# Side-chain swaps in a nanobody against ferrous iron transport protein A

The target is ferrous iron transport protein A from Bacteroidota, or possibly one domain of it: MDLTALHKGQIAEIKCIKEGCPYEVKQRLLDLGFVAEANIRIQNISPLGDPIAYEIHRTLICLRHDDARYVQIEIKEGNDNE

The starting nanobody, numbered sequentially along its chain, is: QVQLQESGGGLVQAGDSLRLSCAASGRTSSDLFLGWFRQAPGKEREFVAASYSFNYVADSVKGRFTISRNNAKNTVYLQMNSLKPEDTAVYYCVALPPGSIFSLMAPEEYDYWGQGTQVTVSS

Predicted starting complex, target first:
Amino acid sequence: MDLTALHKGQIAEIKCIKEGCPYEVKQRLLDLGFVAEANIRIQNISPLGDPIAYEIHRTLICLRHDDARYVQIEIKEGNDNE
Amino acid sequence: QVQLQESGGGLVQAGDSLRLSCAASGRTSSDLFLGWFRQAPGKEREFVAASYSFNYVADSVKGRFTISRNNAKNTVYLQMNSLKPEDTAVYYCVALPPGSIFSLMAPEEYDYWGQGTQVTVSS
């Protein structure tokens, strides 16, 4: 599933960046730490739903749906312990 | 291409409130992230708040500071309540035309900076 499937209150693990992601977008995501095994969660959602502020590596990264759909994730069930 | 004009800084007592304003001009689109950073003497620039289609306030000031905006005027406001001496800093208005991906709290992401307004909180 991709990052657009994540809901507030869930934590996911990054799996990869999808094939077909434009090179500039892929490089930016990788530079910001969207790499395999990284944990990601939603920090803020606009009432309009786009963009969404995600927390990854203790930083806040804003993505629009058009870019978030390139990020493959696996949702982590019931693990809110840090 | 974007000019930021800040106002509302000053000297206040601990516990007081203060409201900063920042008007963006030169580009009339309401499609700008507008926000605030601050820098205390000898410290790095610190993210305070940003406003776009959502509002976000740094954890260090959450519950005391509120950000709001008037899209028709391209103006952002920072309401600062329960001020502490630790809030003493130069407050900079910032703006960014949104790209698809950016780090909200990183000062290097923001293209436009105001001249800064001094806020001094005495004990």
């Amino acid at each position: 599933m991709d990052l657009t499937a994540l809901h507030k209150g869930q934590i996911a693990e990054i799996k990869c960046i999808k094939e077909g992601c434009p090179y500039e977008v892929k490089q930016r995501l990788l530079d910001l730490g969207f790499v395999a095994e990284a944990n990601i969660r939603i920090q803020n959602i606009s009432p309009l739903g786009d963009p969404i502020a995600y927390e990854i590596h203790r930083t806040l990264i804003c993505l629009r749906h058009d870019d978030a759909r390139y990020v493959q994730i696996e949702i982590k069930e019931g693990n809110d312990n840090e | 291409q974007v000019q930021l004009q800040e106002s509302g800084g000053g000297l206040v007592q601990a516990g007081d409130s203060l409201r900063l304003s920042c008007a963006a001009s030169g580009r009339t689109s309401s499609d700008l992230f507008l926000g605030w950073f601050r820098q205390a003497p000898g410290k790095e620039r610190e993210f305070v708040a940003a406003s776009y289609s959502f509002n976000y306030v740094a954890d260090s000031v959450k519950g005391r500071f509120t950000i709001s905006r008037n899209n028709a005027k391209n103006t952002v406001y920072l309401q600062m309540n329960s001020l502490k001496p630790e809030d003493t800093a130069v407050y900079y208005c910032v703006a960014l035309p949104p790209g698809s991906i950016f780090s909200l709290m990183a000062p290097e992401e923001y293209d436009y900076w105001g001249q800064g307004t001094q806020v001094t909180v005495s004990s």

All structures and binding changes here are computed predictions, not measurements.

Round 1. Histidine goes in place of Phe54 and leucine in place of Tyr56, both in CDR2. Phe54 rests on target Ser46, Pro51, Ala53 and Cys62, and Tyr56 on target Gln43 and Leu60. The swaps render the binder far less sticky in the prediction. No reliable pose emerges, and neither swap can be blamed separately.

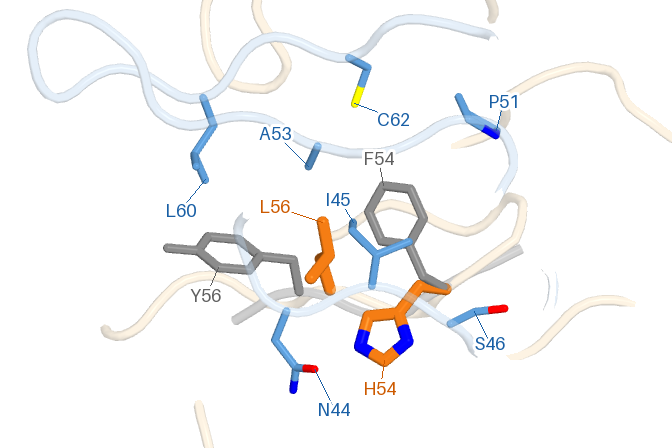
Histidine at 54 and leucine at 56 near target Ser46, Pro51, Ala53 and Leu60, with old side chains gray, new ones orange and target residues blue. Throughout, dashed lines are the polar contacts of just the one model drawn; the text follows the consensus of the predictions, so the two can differ.

Round 2. Alanine goes in place of Pro98, a CDR3 residue that grazes target Arg64. This yields a binder predicted to grip about as firmly as the running best, and the swap is not kept. Ala98 has no lasting contact, so the proline's light touch probably matters little.

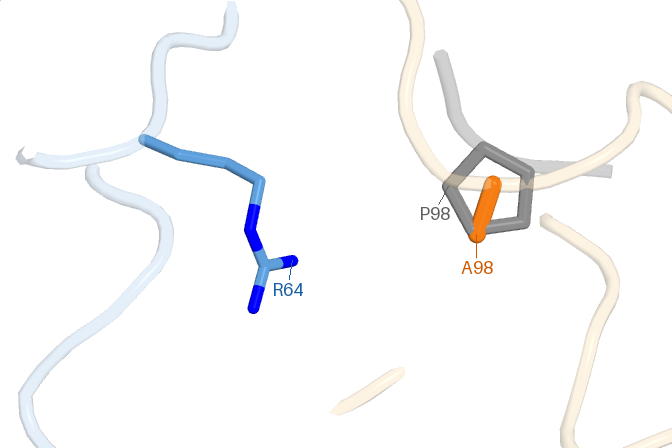
Alanine in place of Pro98, with target Arg64.

Round 3. Arginine goes in place of Ile101, which nestles in CDR3 against target Val25, Arg28, Leu29, Leu63 and Asp67. The variant behaves as a severely compromised binder in the model. Its placement is uncertain; this version of the loop may be unable to seat a long, charged side chain there.

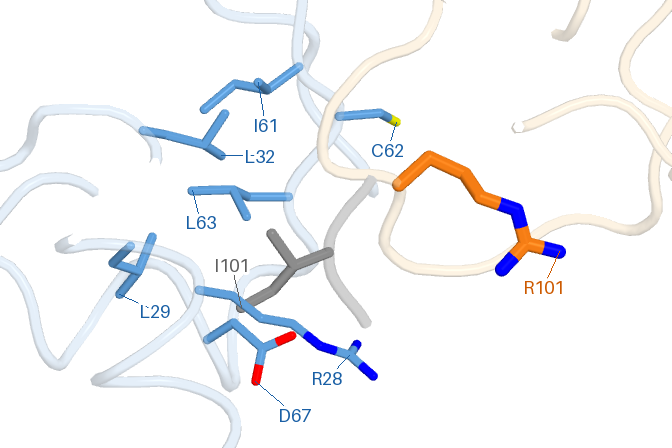
Arginine in place of Ile101, with target Arg28, Leu29, Leu63 and Asp67.

Round 4. Methionine goes in place of Tyr56 and threonine in place of Leu104. Both old residues touch target Leu60; Leu104, in CDR3, also hydrogen-bonds to it backbone to backbone and leans on target Cys62. The pair renders the binder less sticky in the prediction. There is no dependable pose, though reduced hydrophobic cover over Leu60 is a plausible cause.

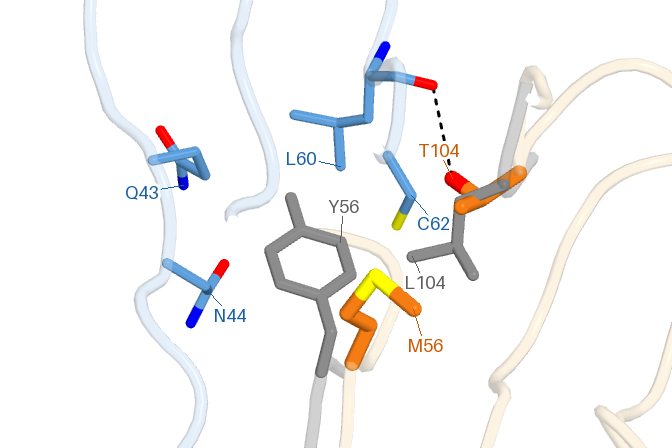
Methionine at 56 and threonine at 104, with target Gln43, Leu60 and Cys62.

Round 5. Phenylalanine goes in place of Tyr52 (CDR2) and threonine in place of Ser100 (CDR3). Tyr52 lies on target Pro51 and hydrogen-bonds to target Arg64, while Ser100 hydrogen-bonds to target Asp67. The predicted grip is about as firm as that of the running best, which stays. Phe52 still covers Pro51, Thr100 only brushes target Cys62, and binder Leu104 leaves Cys62. Both hydrogen bonds vanish, suggesting that they are dispensable here.

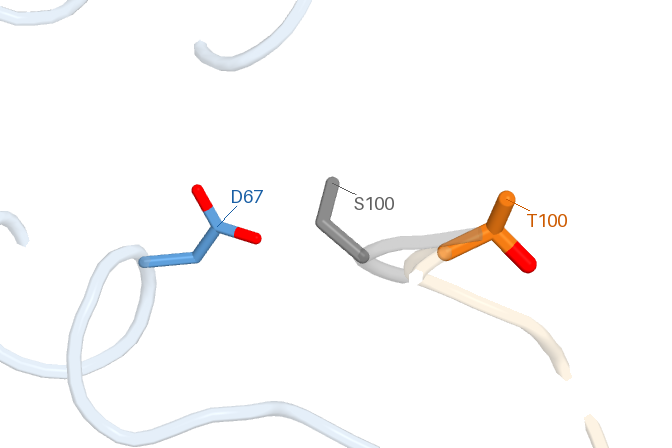
Threonine in place of Ser100, with target Asp67.

Round 6. Leucine goes in place of Asp31, a CDR1 residue without stable contacts, and lysine in place of Ile101, which sits between target Val25, Arg28 and Leu63. The variant is modelled as a much poorer binder. No clear pose results. Lysine may meet the same difficulty as arginine in round 3, but Leu31 could contribute.

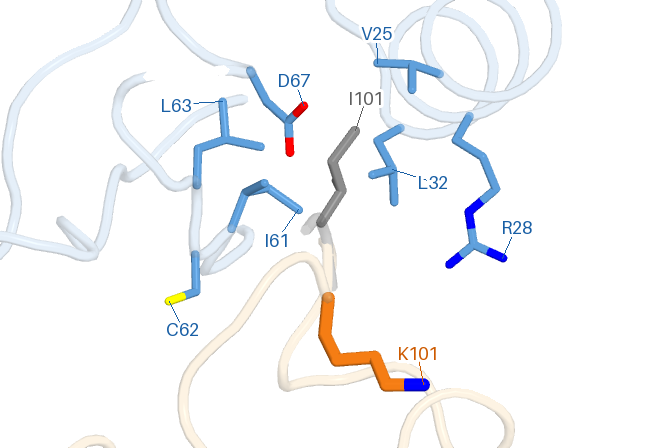
Lysine in place of Ile101, with target Val25, Arg28, Leu63 and Asp67.

Round 7. Tyrosine goes in place of Phe54, adding a hydroxyl to the ring that lies on target Ser46, Pro51, Ala53 and Cys62. The swap makes the binder less sticky in the prediction. The pose is unresolved; perhaps the hydroxyl finds no partner with the surrounding residues as they stand.

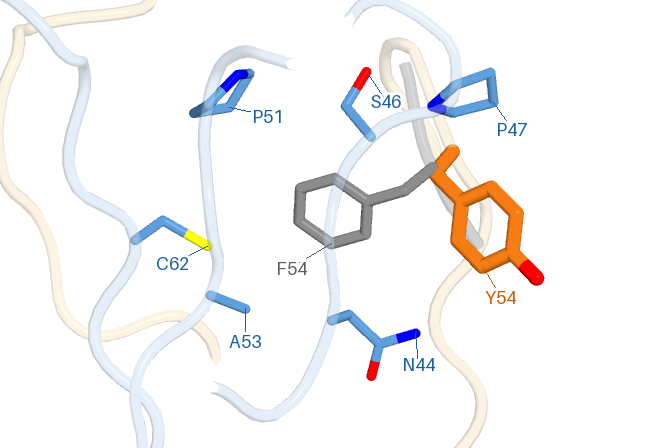
Tyrosine in place of Phe54, with target Ser46, Pro51, Ala53 and Cys62.

Round 8. Threonine goes in place of Ile101 and tryptophan in place of Phe102. Ile101 contacts the target's helical patch around Arg28, while Phe102 lies against target Cys62 and pairs with its backbone. The resulting binder is predicted to grip far less firmly. With no trustworthy pose, lost packing at 101 and crowding at 102 both remain possible.

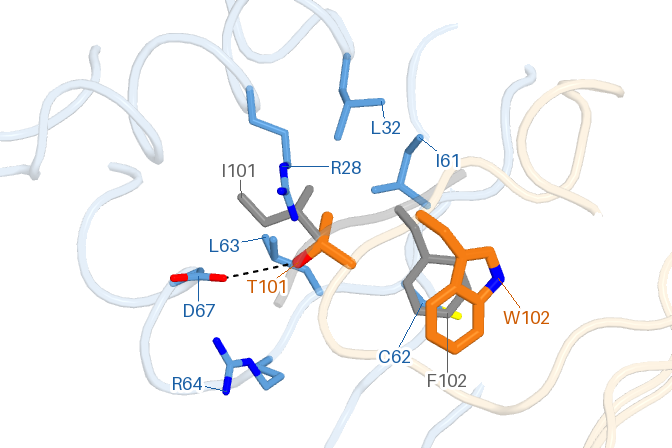
Threonine at 101 and tryptophan at 102, with target Arg28, Leu32, Cys62 and Leu63.

Round 9. Arginine goes in place of both Pro97, which has no persistent contact, and Ile101, which touches target Val25, Arg28, Leu29, Leu63 and Asp67. The variant behaves as an improved binder in the model and becomes the running best. Arg101 lies along target Val25, Arg28 and Leu32 and forms a salt bridge with Asp67. Binder Met105 gains target Thr59, while Tyr52 loses target Pro51 and Arg64, and Leu104 loses target Cys62. Arg97 makes no steady contact, yet it is the only difference from round 3. Removing the rigid proline may let CDR3 seat Arg101.

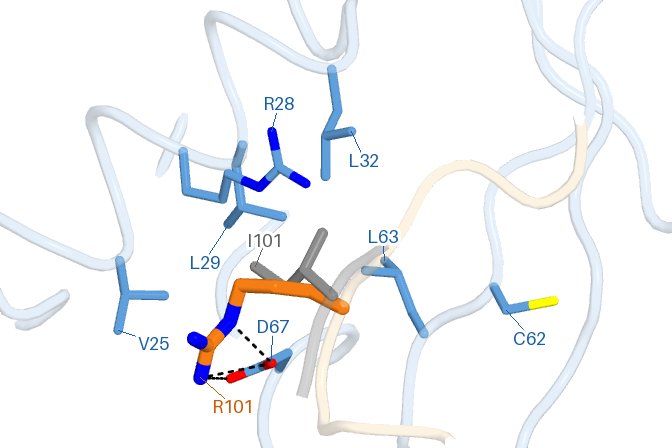
Arginine in place of Ile101, with target Val25, Arg28, Leu32 and Asp67.

Round 10. Serine goes in place of Leu104, which covers target Leu60 and bonds to its backbone. This renders the binder far less sticky in the prediction. No convincing pose is found. Serine can make the same backbone bond, so the missing hydrophobic side chain is the likely cause.

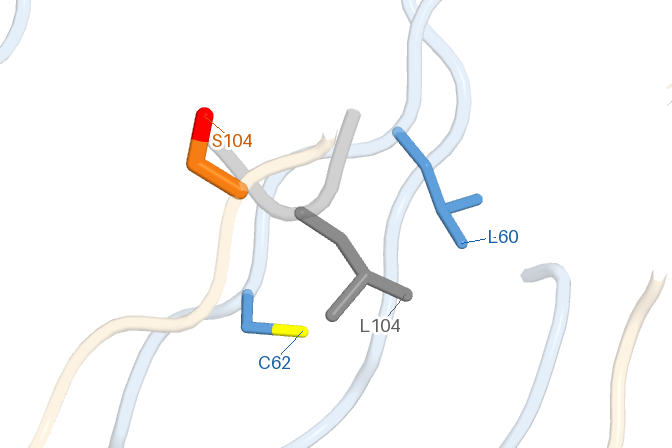
Serine in place of Leu104, laid onto the earlier design's pose, with target Leu60 and Cys62.

Round 11. Tyrosine goes in place of Phe54, now resting on target Asn44 and Ala53, and asparagine in place of Ser103, which skims target Leu32, Thr59, Leu60 and Ile61. The pair yields a binder predicted to grip more firmly, and both swaps are carried forward. Tyr54 spreads across target Asn44, Ile45 and Ser46, Asn103 settles on Ile61, and binder Tyr56 gains Ala53. The contrast with round 7 could reflect Asn103, the arginines added since, or both.

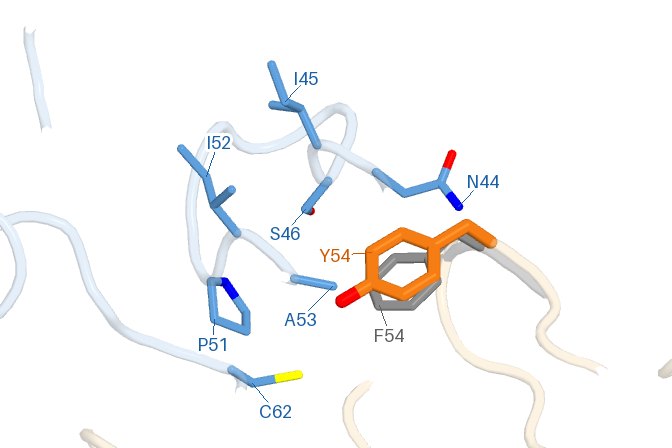
Tyrosine in place of Phe54, with target Asn44, Ile45, Ser46 and Ala53.

Round 12. Valine goes in place of Tyr56, which presses on target Asn44, Ala53 and Leu60. The variant is modelled as an improved binder and becomes the running best. Val56 merely brushes Asn44 and Leu60, but its neighbours gain: binder Phe33 reaches target Pro51, Tyr54 hydrogen-bonds to the Pro51 backbone, and Leu104 regains target Cys62. The smaller side chain probably lets them settle closer.

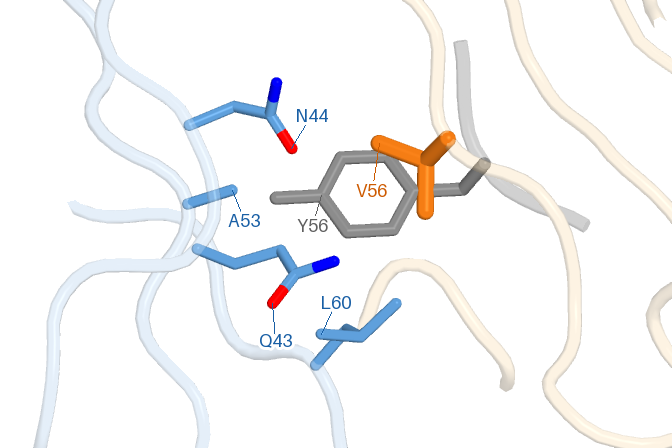
Valine in place of Tyr56, with target Asn44, Ala53 and Leu60.

Round 13. Phenylalanine goes in place of Tyr54 and leucine in place of Met105. Tyr54 covers target Asn44 to Ser46 and Ala53 and bonds to the Pro51 backbone; Met105, in CDR3, lies on target Thr59 and Leu60. Predicted stickiness falls steeply. Both new residues keep the packing, but the bond to Pro51 goes, as do binder Phe33's contact with Pro51 and binder Gly99's hydrogen bond to target Arg64. These losses may outweigh relief of the repulsion between binder Asp59 and target Glu55.

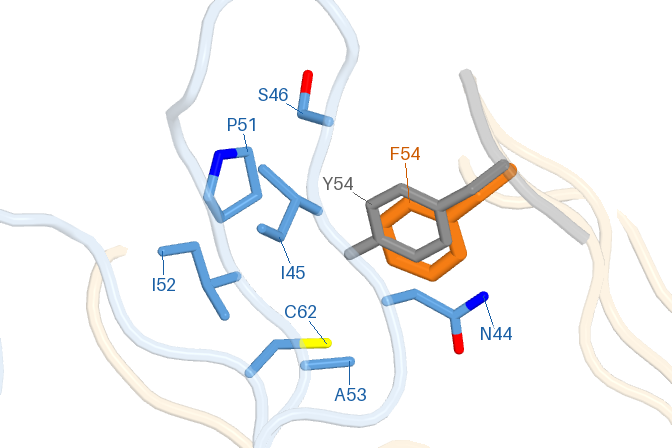
Phenylalanine in place of Tyr54, with target Asn44, Ser46, Pro51 and Ala53.

Round 14. Tyrosine goes in place of Phe102, which lies on target Cys62 and pairs with its backbone. The resulting binder is expected to grip far less firmly than the running best. Tyr102 keeps both interactions, yet binder Phe33, Tyr52 and Tyr54 all lose their hold on target Pro51. The added hydroxyl seems to disturb this aromatic cluster.

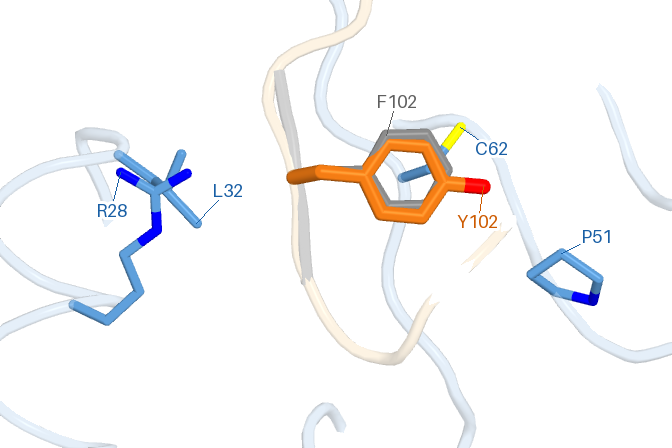
Tyrosine in place of Phe102, with target Arg28, Leu32, Pro51 and Cys62.

Round 15. Phenylalanine goes in place of Tyr52, again resting on target Pro51, and glycine in place of Ser53, which hydrogen-bonds to target Ser46 and touches Pro47. The variant behaves as a badly compromised binder in the model. Phe52 now only grazes Pro51, and Gly53 only grazes Pro47. Phe52 was tolerated in round 5, so suspicion falls on the lost serine hydrogen bond, although the background differs.

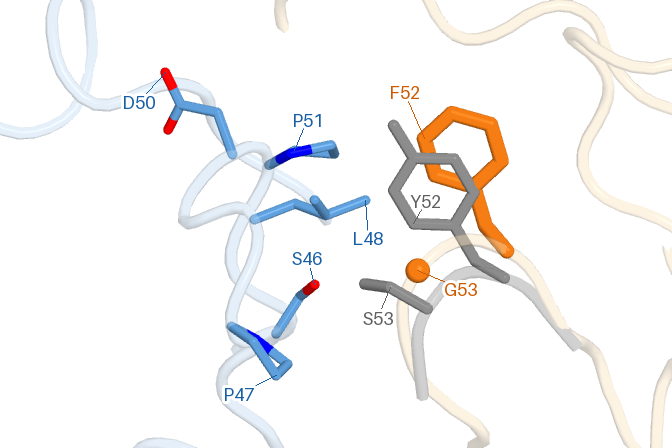
Phenylalanine at 52 and glycine at 53, with target Ser46, Pro47 and Pro51.

Round 16. Isoleucine goes in place of Ser100, whose backbone pairs with that of target Arg64, and phenylalanine in place of Leu104, which sits on target Leu60 and Cys62. The swaps render the binder far less sticky in the prediction. The complex has no settled pose; either larger side chain might obstruct the close approach of the backbones.

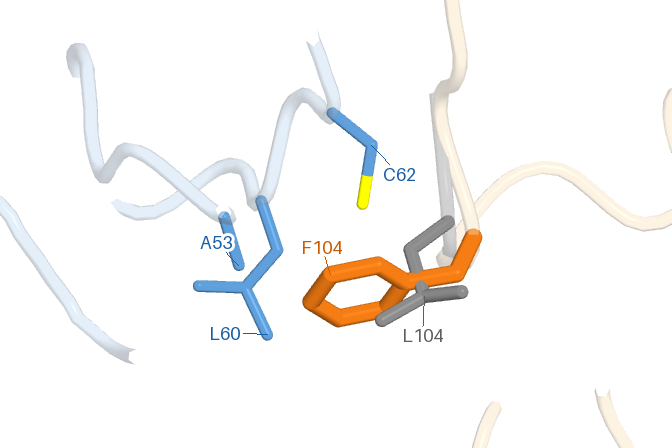
Phenylalanine in place of Leu104, laid onto the earlier design's pose, with target Ala53, Leu60 and Cys62.

Round 17. Leucine goes in place of Phe33, CDR1's contact with target Pro51, and phenylalanine in place of Met105, which rests on target Thr59 and Leu60. The predicted grip is much weaker. Phe105 keeps those partners, but Leu33 makes no lasting contact. Binder Tyr52 loses Pro51, and Tyr54 loses both its bond to Pro51 and its contact with target Ile45. Loosening around Pro51 is a likely cause, though neither swap is tested alone.

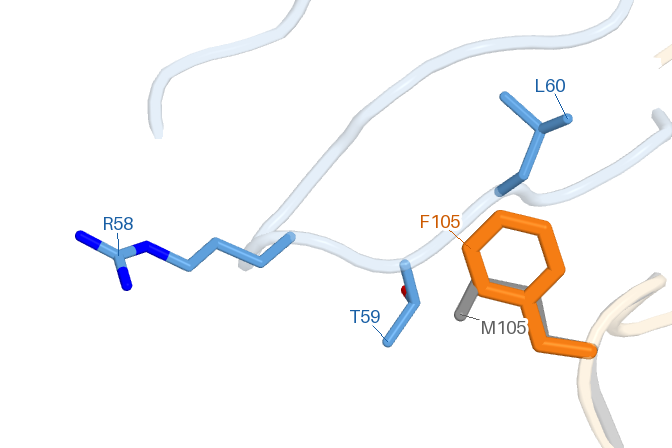
Phenylalanine in place of Met105, with target Arg58, Thr59 and Leu60.

Round 18. Phenylalanine goes in place of Tyr54, which bonds to the target's Pro51 backbone, and glycine in place of Met105, which covers target Thr59 and Leu60. The variant is modelled as a far poorer binder. Phe54 loses that bond and target Ile45, Gly105 scarcely reaches Leu60, and binder Phe33 leaves Pro51. The missing hydroxyl, shared with round 13, may matter, as may the lost methionine.

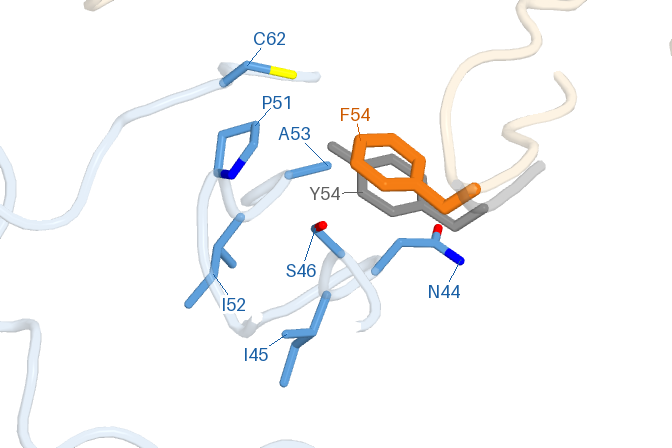
Phenylalanine in place of Tyr54, with target Asn44, Ile45, Ser46 and Pro51.

Round 19. Leucine goes in place of Val56, which brushes target Asn44 and Leu60, and serine in place of Leu104, which covers target Leu60 and Cys62. The pair makes the binder far less sticky in the prediction. Leu56 leans on Leu60, but Ser104 hardly touches it and loses the backbone bond. Binder Phe33 and Tyr54 release target Pro51, and Gly99 releases target Arg64. Round 10 suggests that serine alone could explain the drop.

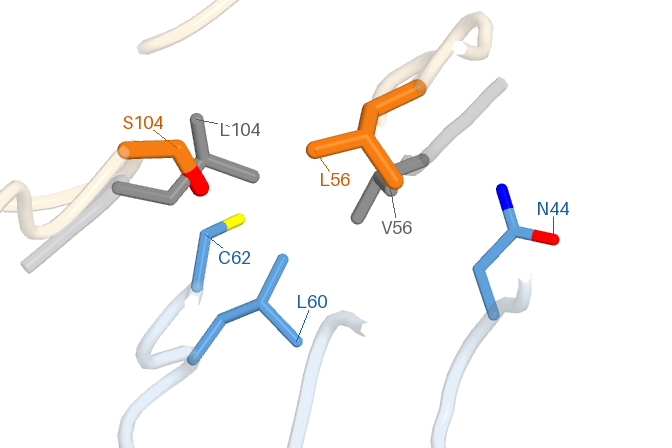
Leucine at 56 and serine at 104, with target Asn44, Leu60 and Cys62.

The best design overall comes from round 12 and carries Tyr54, Val56, Arg97, Arg101 and Asn103. It has a confidently modelled interface and is predicted to bind far better than the starting nanobody: QVQLQESGGGLVQAGDSLRLSCAASGRTSSDLFLGWFRQAPGKEREFVAASYSYNVVADSVKGRFTISRNNAKNTVYLQMNSLKPEDTAVYYCVALRPGSRFNLMAPEEYDYWGQGTQVTVSS

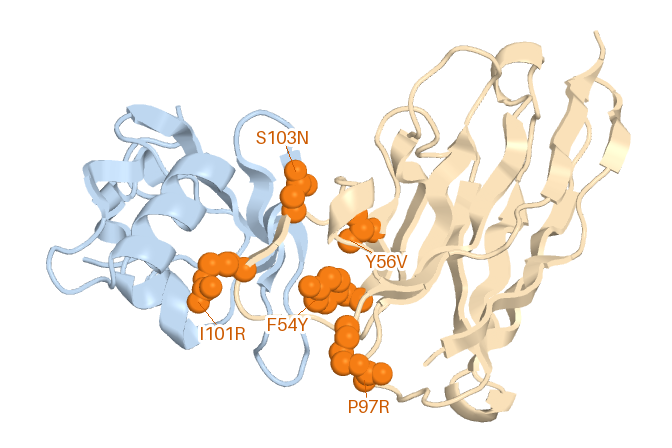
The final complex, with the target pale blue, the binder pale orange and side chains that differ from the start as orange spheres.

The predictions favor a CDR3 that runs along the target's strand, with binder positions 100, 102 and 104 pairing backbone to backbone with target Arg64, Cys62 and Leu60. Phe102, Leu104 and Met105 supply hydrophobic cover, and Asn103 rests on target Ile61. At the helical patch, Arg101 bridges to target Asp67, an arrangement favored only alongside Arg97, while binder Glu109 pairs with target Arg28. Around target Pro51, the predictions favor aromatic rings at binder positions 33, 52 and 54, with hydrogen bonds from Ser53 and Tyr54 and a compact valine at 56.

They disfavor serine at 104, a hydroxyl on the ring at 102, and swaps that loosen the cluster around Pro51. They also caution against judging a residue out of context, since both Arg101 and Tyr54 lower predicted binding when added singly to the starting design.